Nanobody swaps against an Ig-like domain-containing protein

The target is an Ig-like domain-containing protein from unclassified Candidatus Rokubacteria.

Target sequence: MGRSGRALGLVALGLLALGAPAGAGAAEPVRCASIKTVRVSDLGMTPSPLPQGEAVQRWVAKLEVAGSGECAVRLRVREGARPASVELVWTLRPGLNVIPIPGAPGFRVAAGTPCFHVAADLRGGARPLDGPRFCAKRQSGSPPAFTLE

Starting nanobody, numbered sequentially along the chain: QVQLQESGGGLVQAGGSLRLSCTVSGRISDIYLMGWFRQAAGKGREFVAAMISVFNSTYHTDSVKGRFTISKDSAKNTMYLQMNSLKPEDTAVYYCAHGVITGSVNPPTDYDNWGQGTQVTVSS

Predicted complex (target, then binder):
């Protein structure tokens, strides 16, 4: 994994599996209860600008985290349902989190104006985190290139 | 290796302005952290401002927000700290620093390379 400001926390046990025979409705524990909110405030990619036809090497996500403690989550950059990055385990901590995330092997930005978000399993299943849209902007040139906005 | 050289320090009256420069040489990766720290006499190094290469946003300690601005000129391989409305408590040796991104910008331990420092003295 890439370098982090703190060691990855305990393998937190997002594996709080319920037993198969739940006949009565048992409430599931809230995953990452120590984390109140997570907002993606910025997203970058490298290289930037990205020349058309080149693969994205890394994404860098800027997350603003509110909460009382840490929690390990699985993160991924996505374009809709399409994975744009590998899945990365990251221990969120209150405050600013700046997270480099390796690009999916050979991932290239699609034609048009594709938009990206960060998904995480903060509350059990992988879901988009709050934040603005981050969309590729094509810049004219030889060759044409993309930047995120 | 990344090498850093500060310039632009000096003596200035309170309320005045200075612009510090940090000339960067050597191999710079595509993702990096650059920062300014300061050290007043008898104190430890204090975070002032930082920027991360892939974002346009910048970070400033509360005491300098609105007065100090970090920026860069990529053509000259130079980072700047524009310091306005200077106060006597801004008197310190100012250091520029380069590091890798670790998930924070404040701790000096996140920075691998340091300049030699430039003195800023703000008189009453």

All structures and binding outcomes here are computed predictions, and none comes from an assay.

Round 1. The starting binder, the first reference, takes methionine in place of Asp30, valine in place of Ile31 and asparagine in place of Ser57. In CDR1, Asp30 hydrogen-bonds to target Thr46 and salt-bridges to target Arg58, while Ile31 packs against both and target Val60. Ser57, in CDR2, hydrogen-bonds to target Lys62. Versus the reference, the variant is predicted to bind worse. No reliable pose emerges. Losing the charge that pairs with Arg58 may contribute, but the swaps are not separated.

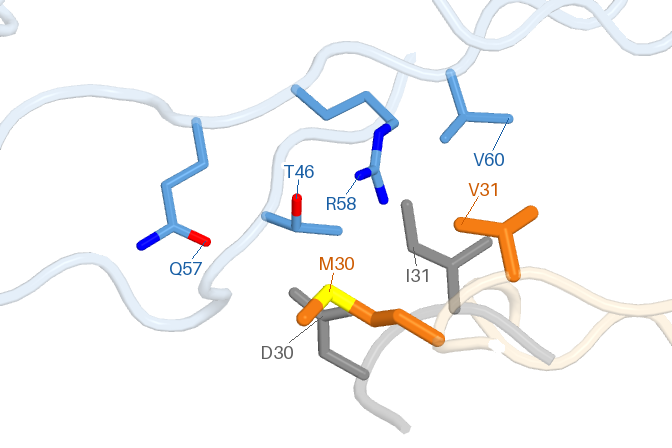
Valine for Ile31 and methionine for Asp30 near target Thr46, Arg58 and Val60, with old side chains gray, new ones orange and target residues blue. In every panel, a dashed line is a polar contact in that particular model; the text follows the consensus of the predictions, so the two can differ.

Round 2. The binder takes isoleucine in place of Leu33 (CDR1) and arginine in place of Asn56 (CDR2), neither of which touches the target consistently. Judged against the reference, the pair confers improved predicted binding and is carried forward. Ile33 stays off the target and Arg56 only grazes target Glu149. Charge attraction is possible, but so faint a contact explains little.

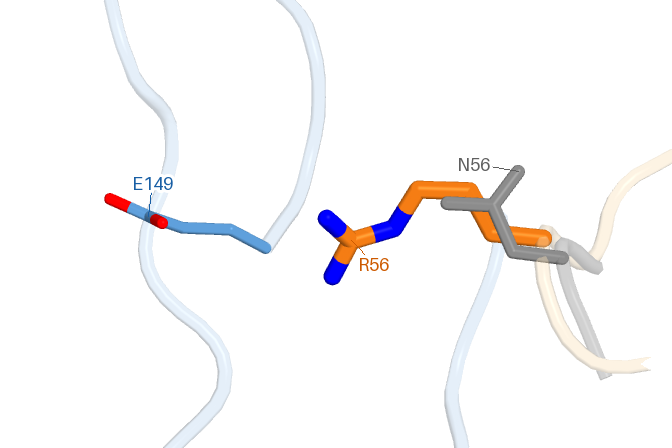
Arginine for Asn56, with target Glu149.

Round 3. Valine goes in place of binder Ile31, which rests on target Thr46, Arg58 and Val60, and in place of Ser104, a CDR3 residue with no lasting contact. This set far outperforms the reference in predicted binding and replaces it. Val31 keeps only Val60, and Val104 packs against target Arg93. Binder Val105 gains a backbone-to-backbone hydrogen bond with target Leu96, which binder Pro107 now touches too. Binder Phe55 reaches target Val98, while binder Ile52 leaves it and Tyr59 stops packing on target Lys62. Valine favors an extended backbone, so Val104 may help CDR3 lie along the target's strand, though neither swap is tested alone.

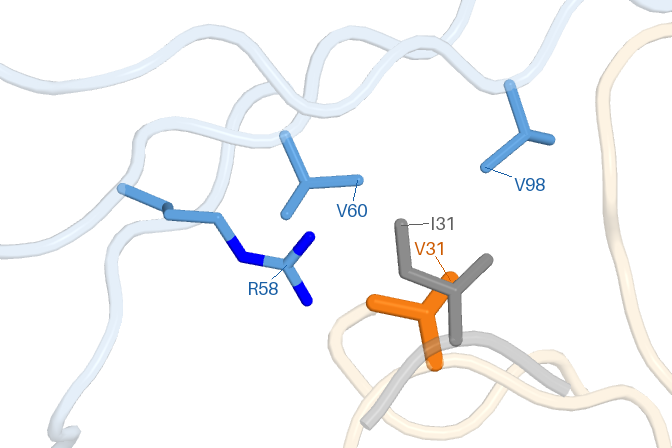
Valine for Ile31 near target Arg58, Val60 and Val98, with the old binder laid onto the new pose.

Round 4. The binder takes glutamine in place of Tyr59, leucine in place of Gly103 and methionine in place of Asp112. Tyr59, in CDR2, hydrogen-bonds to target Lys62 and leans on target Leu96. In CDR3, Gly103 shares a backbone hydrogen bond with target Val98, and Asp112 has no steady partner. The prediction places this variant below the reference. The pose shifts, leaving Gln59 against Lys62 and Leu103 against target Pro100. CDR2 adds some contacts, but the Val98 bond disappears, as do the contacts of binder Val104 with target Arg93 and binder Val105 with Leu96. Losing this strand pairing probably outweighs the gains.

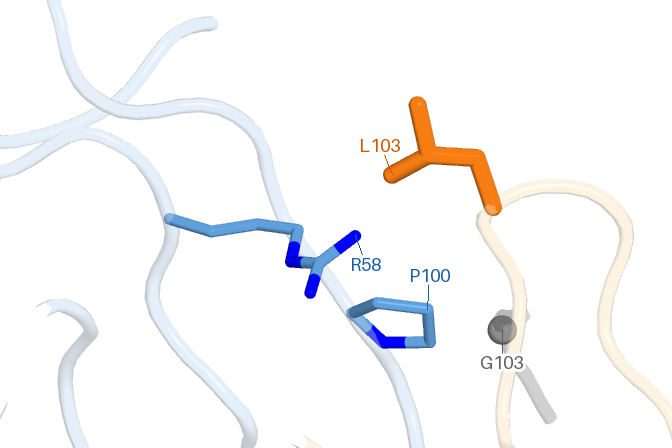
Leucine for Gly103 with target Arg58 and Pro100, the old binder laid onto the new pose.

Round 5. Binder CDR3 takes tryptophan in place of both Thr109 and Tyr111, and tyrosine in place of Asp112. None of the three holds a target contact. The variant's predicted grip is far looser than before. The new rings find no steady partner either. Binder Asn106 gains a hydrogen bond to the backbone of target Leu96 as binder Pro107 loses touch with it. This small exchange hardly explains the drop; the added bulk may disturb the loop's shape.

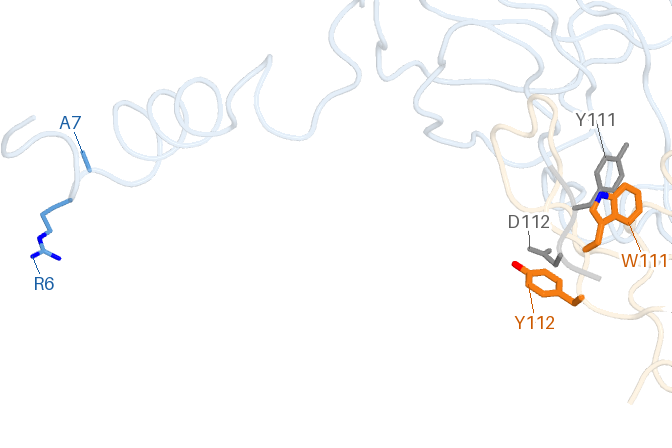
Tyrosine for Asp112 and tryptophan for Tyr111, with target Arg6 and Ala7.

Round 6. The binder takes tryptophan in place of Phe55, valine in place of Thr102 and histidine in place of Asp110. Phe55, in CDR2, nestles among target Asp42, Leu43, Val60, Lys62 and Val98. In CDR3, Thr102 brushes target Trp90 and Asp110 has no regular contact. Versus the reference, the variant is expected to bind far worse. Its placement is uncertain. A larger ring may not fit the Phe55 site, although the other swaps could also be responsible.

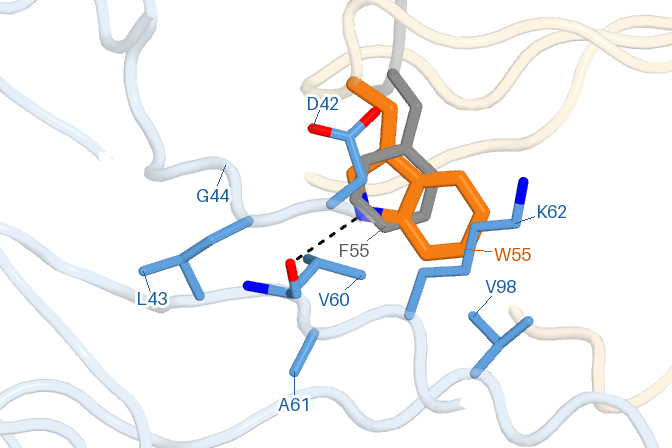
Tryptophan for Phe55 among target Asp42, Leu43, Val60, Lys62 and Val98.

Round 7. Binder CDR3 takes proline in place of Gly99, tryptophan in place of Gly103 and glycine in place of Asp110. Only Gly103 engages the target, through its backbone bond with Val98. Judged against the reference, these swaps confer greatly diminished predicted binding. No dependable pose results. Proline restricts the backbone and tryptophan needs room, so either could distort the loop.

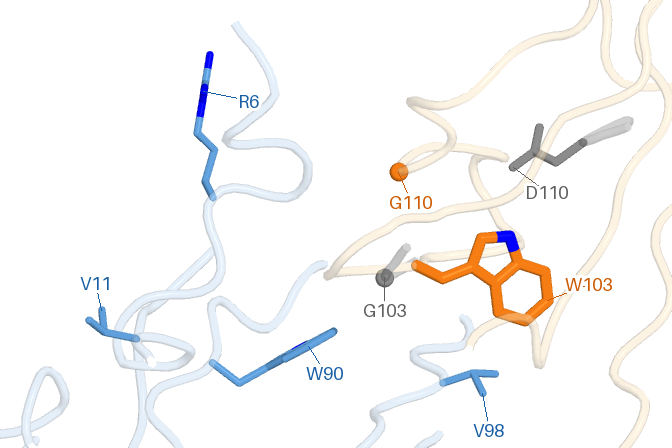
Tryptophan for Gly103 and glycine for Asp110, with target Arg6, Val11, Trp90 and Val98.

Round 8. The binder takes glutamine in place of Phe55, phenylalanine in place of Tyr59 and aspartate in place of Tyr111. Phe55 covers the target patch around Val60, Tyr59 contacts target Lys62 and Leu96, and Tyr111 has no steady partner. This set falls far short of the reference in predicted binding. The model cannot place it with confidence. Removing both the ring at 55 and the hydroxyl that bonds to Lys62 plausibly weakens CDR2's hold.

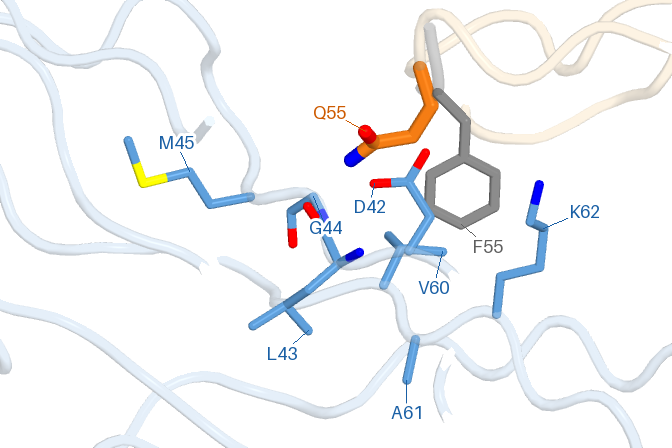
Glutamine for Phe55 near target Asp42, Leu43, Val60 and Lys62, with the variant laid onto the earlier pose.

Round 9. Binder CDR3 takes aspartate in place of Val100 and tyrosine in place of Asp112, both positions without stable target contacts. The prediction places the variant far below the reference. Neither new residue engages, but the pose moves, bringing binder Ile52 onto target Val98 and binder Tyr59 against target Lys62. The contacts do not account for the loss.

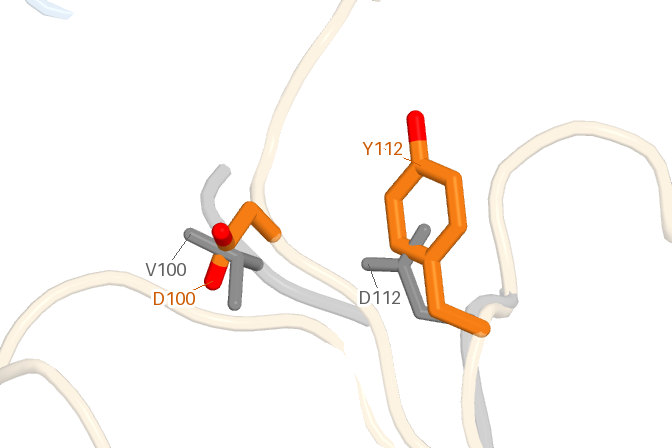
Tyrosine for Asp112 and aspartate for Val100, with the old binder laid onto the new pose and no target residue close enough to draw.

Round 10. The binder takes leucine in place of Gly103, the backbone partner of target Val98, and arginine in place of Tyr111, which has no regular contact. The modelled grip is far looser than before. No trustworthy pose is found. As in round 4, leucine may suit this site poorly, but the loss of Tyr111 is an equally open explanation.

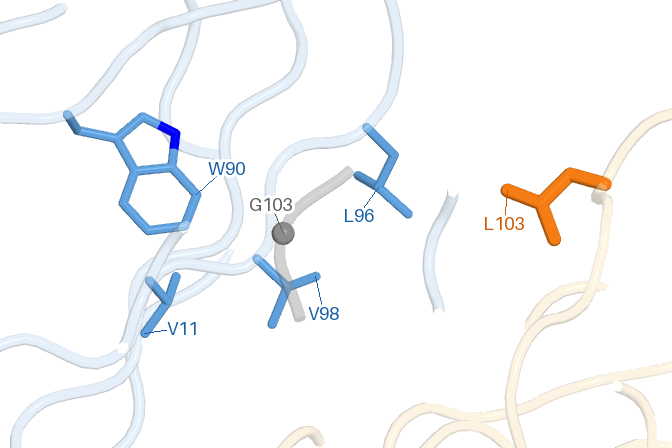
Leucine for Gly103 near target Trp90, Leu96 and Val98, with the variant laid onto the earlier pose.

Round 11. Binder CDR3 takes leucine in place of Ile101, which packs against target Val98, and asparagine in place of Gly103, which bonds to that residue's backbone. Versus the reference, the variant is predicted to bind far worse. In a shifted pose, Leu101 only skims target Pro100 and Asn103 only skims target Trp90. Binder Val104 and Val105 lose target Arg93 and Leu96. CDR1 and CDR2 gain some packing, apparently too little to offset CDR3 slipping off the strand.

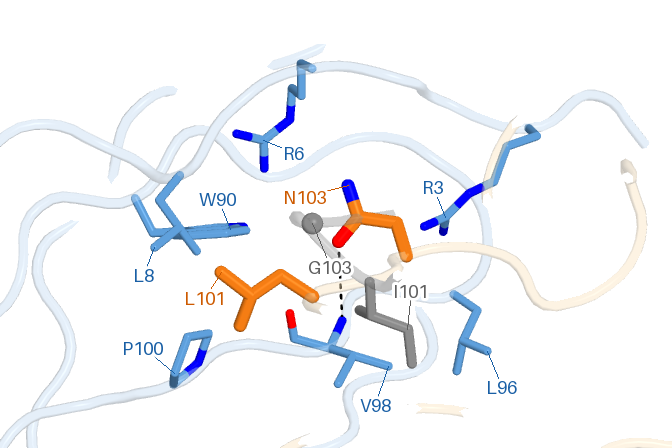
Asparagine for Gly103 and leucine for Ile101, with target Trp90, Leu96, Val98 and Pro100.

Round 12. The binder takes glycine in place of Arg56, glutamine in place of Gly103 and arginine in place of Pro108. Arg56 lightly touches target Asp42 and Thr147 through Glu149, Gly103 pairs with target Val98, and Pro108 has no steady contact. Judged against the reference, the set confers improved predicted binding and becomes the new reference. Gln103 keeps the Val98 backbone bond, packs against target Trp90 and Arg93, and hydrogen-bonds to target Asn97 and the backbone of target Thr91. Gly56 just brushes Asp42, and Arg108 stays unengaged. Binder Phe55 adds target Gly44, and binder Ser57 gains a backbone bond to Asp42. Glutamine may reach polar partners that asparagine is too short for and leucine cannot bond with, though the gain belongs to the three swaps together.

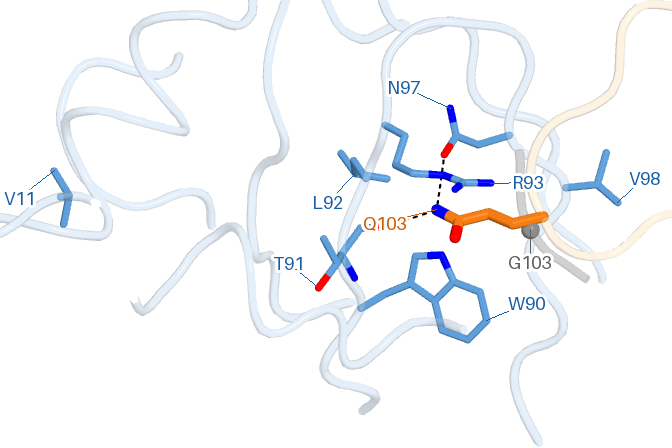
Glutamine for Gly103 among target Trp90, Thr91, Arg93, Asn97 and Val98.

Round 13. The binder takes glutamine in place of Gly56, which grazes target Asp42, and glycine in place of Val104, which now rests on target Gly95 and Asn97. This pair underperforms the reference by a wide predicted margin. The pose shifts, and both new residues make only glancing contacts. Binder Gln103 loses its bonds to the backbones of target Thr91 and Val98, and binder Ser57 loses its backbone bond to Asp42. Glycine at 104 may leave CDR3 too flexible, while a side chain at 56 may unsettle the CDR2 turn.

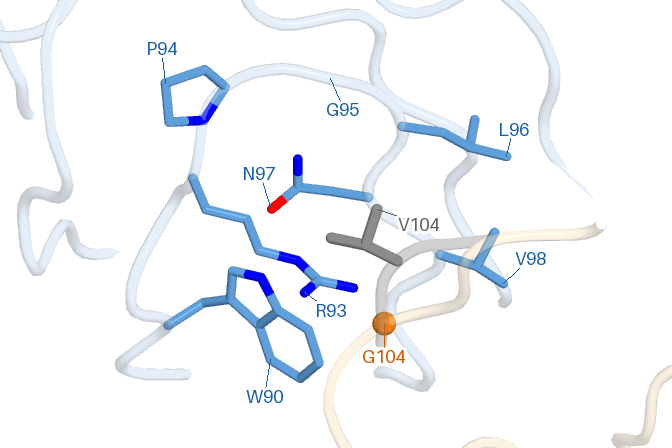
Glycine for Val104, with target Trp90, Arg93, Gly95, Asn97 and Val98.

Round 14. The binder takes phenylalanine in place of Ser57, which hydrogen-bonds to target Asp42 and Lys62, and lysine in place of Gln103, which bonds to target Thr91, Asn97 and Val98. The prediction places this variant far below the reference. It has no well-defined pose. Phenylalanine lacks serine's hydroxyl, and lysine trades a neutral amide for a positive charge near target Arg93, so both polar sites probably suffer.

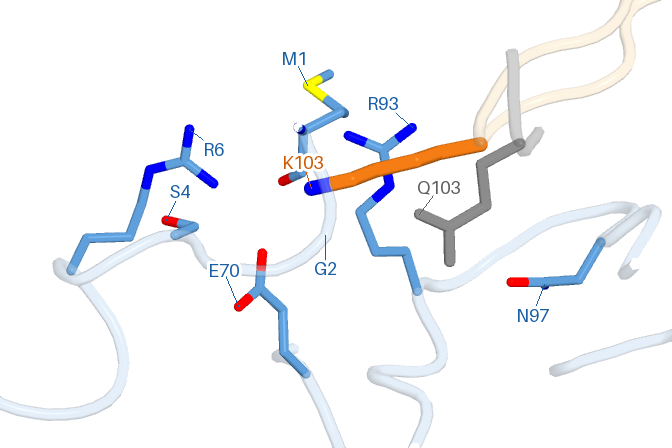
Lysine for Gln103 with target Glu70, Arg93 and Asn97, the variant laid onto the earlier pose.

Round 15. The binder takes asparagine in place of Asp30, leucine in place of Phe55 and tryptophan in place of Ile101. Asp30 touches target Thr46 and salt-bridges to target Arg58, Phe55 spans the target patch around Val60, and Ile101 meets target Val98. The expected grip is far looser than before. No convincing pose emerges. The lost charge, the lost ring and the added bulk could each contribute.

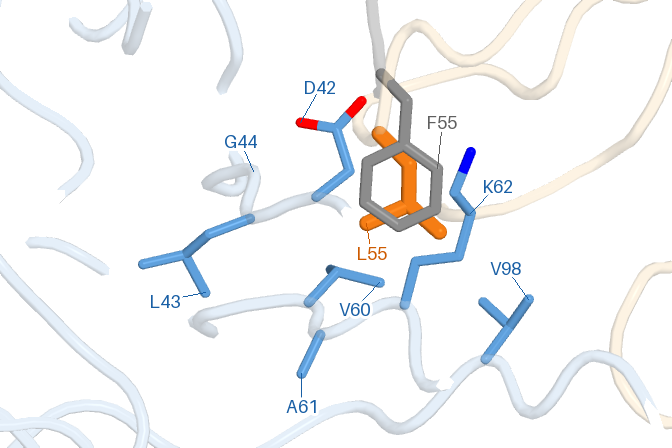
Leucine for Phe55 among target Asp42, Leu43, Val60, Lys62 and Val98, with the variant laid onto the earlier pose.

The best design overall is that of round 12, with a confidently modelled interface and far better predicted binding than the start. It carries Val31, Ile33, Gly56, Gln103, Val104 and Arg108.

Final sequence: QVQLQESGGGLVQAGGSLRLSCTVSGRISDVYIMGWFRQAAGKGREFVAAMISVFGSTYHTDSVKGRFTISKDSAKNTMYLQMNSLKPEDTAVYYCAHGVITQVVNPRTDYDNWGQGTQVTVSS

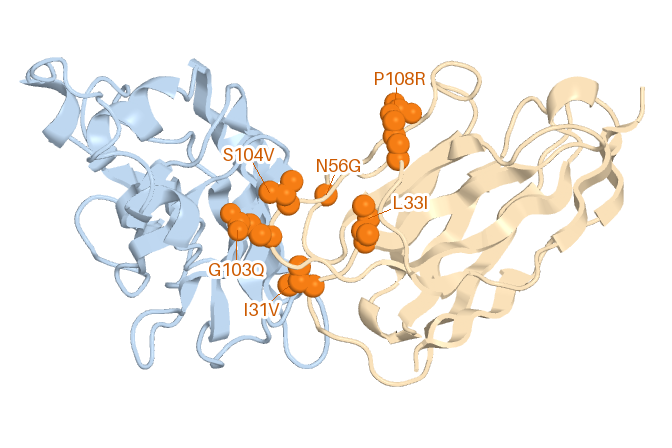
The final complex, with the target pale blue, the binder pale orange and side chains that differ from the start as orange spheres.

The predictions favor a binder whose CDR3 pairs with the target's strand, through backbone bonds from binder 103 to target Val98 and from binder 105 to target Leu96. This stretch appears to want isoleucine at 101, a long neutral amide at 103, valines at 104 and 105, and Pro107 against Leu96. In CDR2, they favor phenylalanine at 55 on the target surface of Asp42 to Gly44, Val60 to Lys62 and Val98, with hydroxyls at 57 and 59 for target Lys62 and, from 57, Asp42. Small hydrophobic residues at binder 31 and 54 cover target Val60, and an acid at 30 pairs with target Arg58.

Swaps always come in groups, so the cautions are inferences. The predictions weigh against tryptophan, glutamine or leucine at binder 55, against leucine, tryptophan, asparagine or lysine at 103, and against glycine at 104. They also discourage removing the charge at 30 or the hydroxyls at 57 and 59. Even without steady target contacts, binder positions 109 to 112 may not be free to change, since every variant altering them is predicted to bind worse.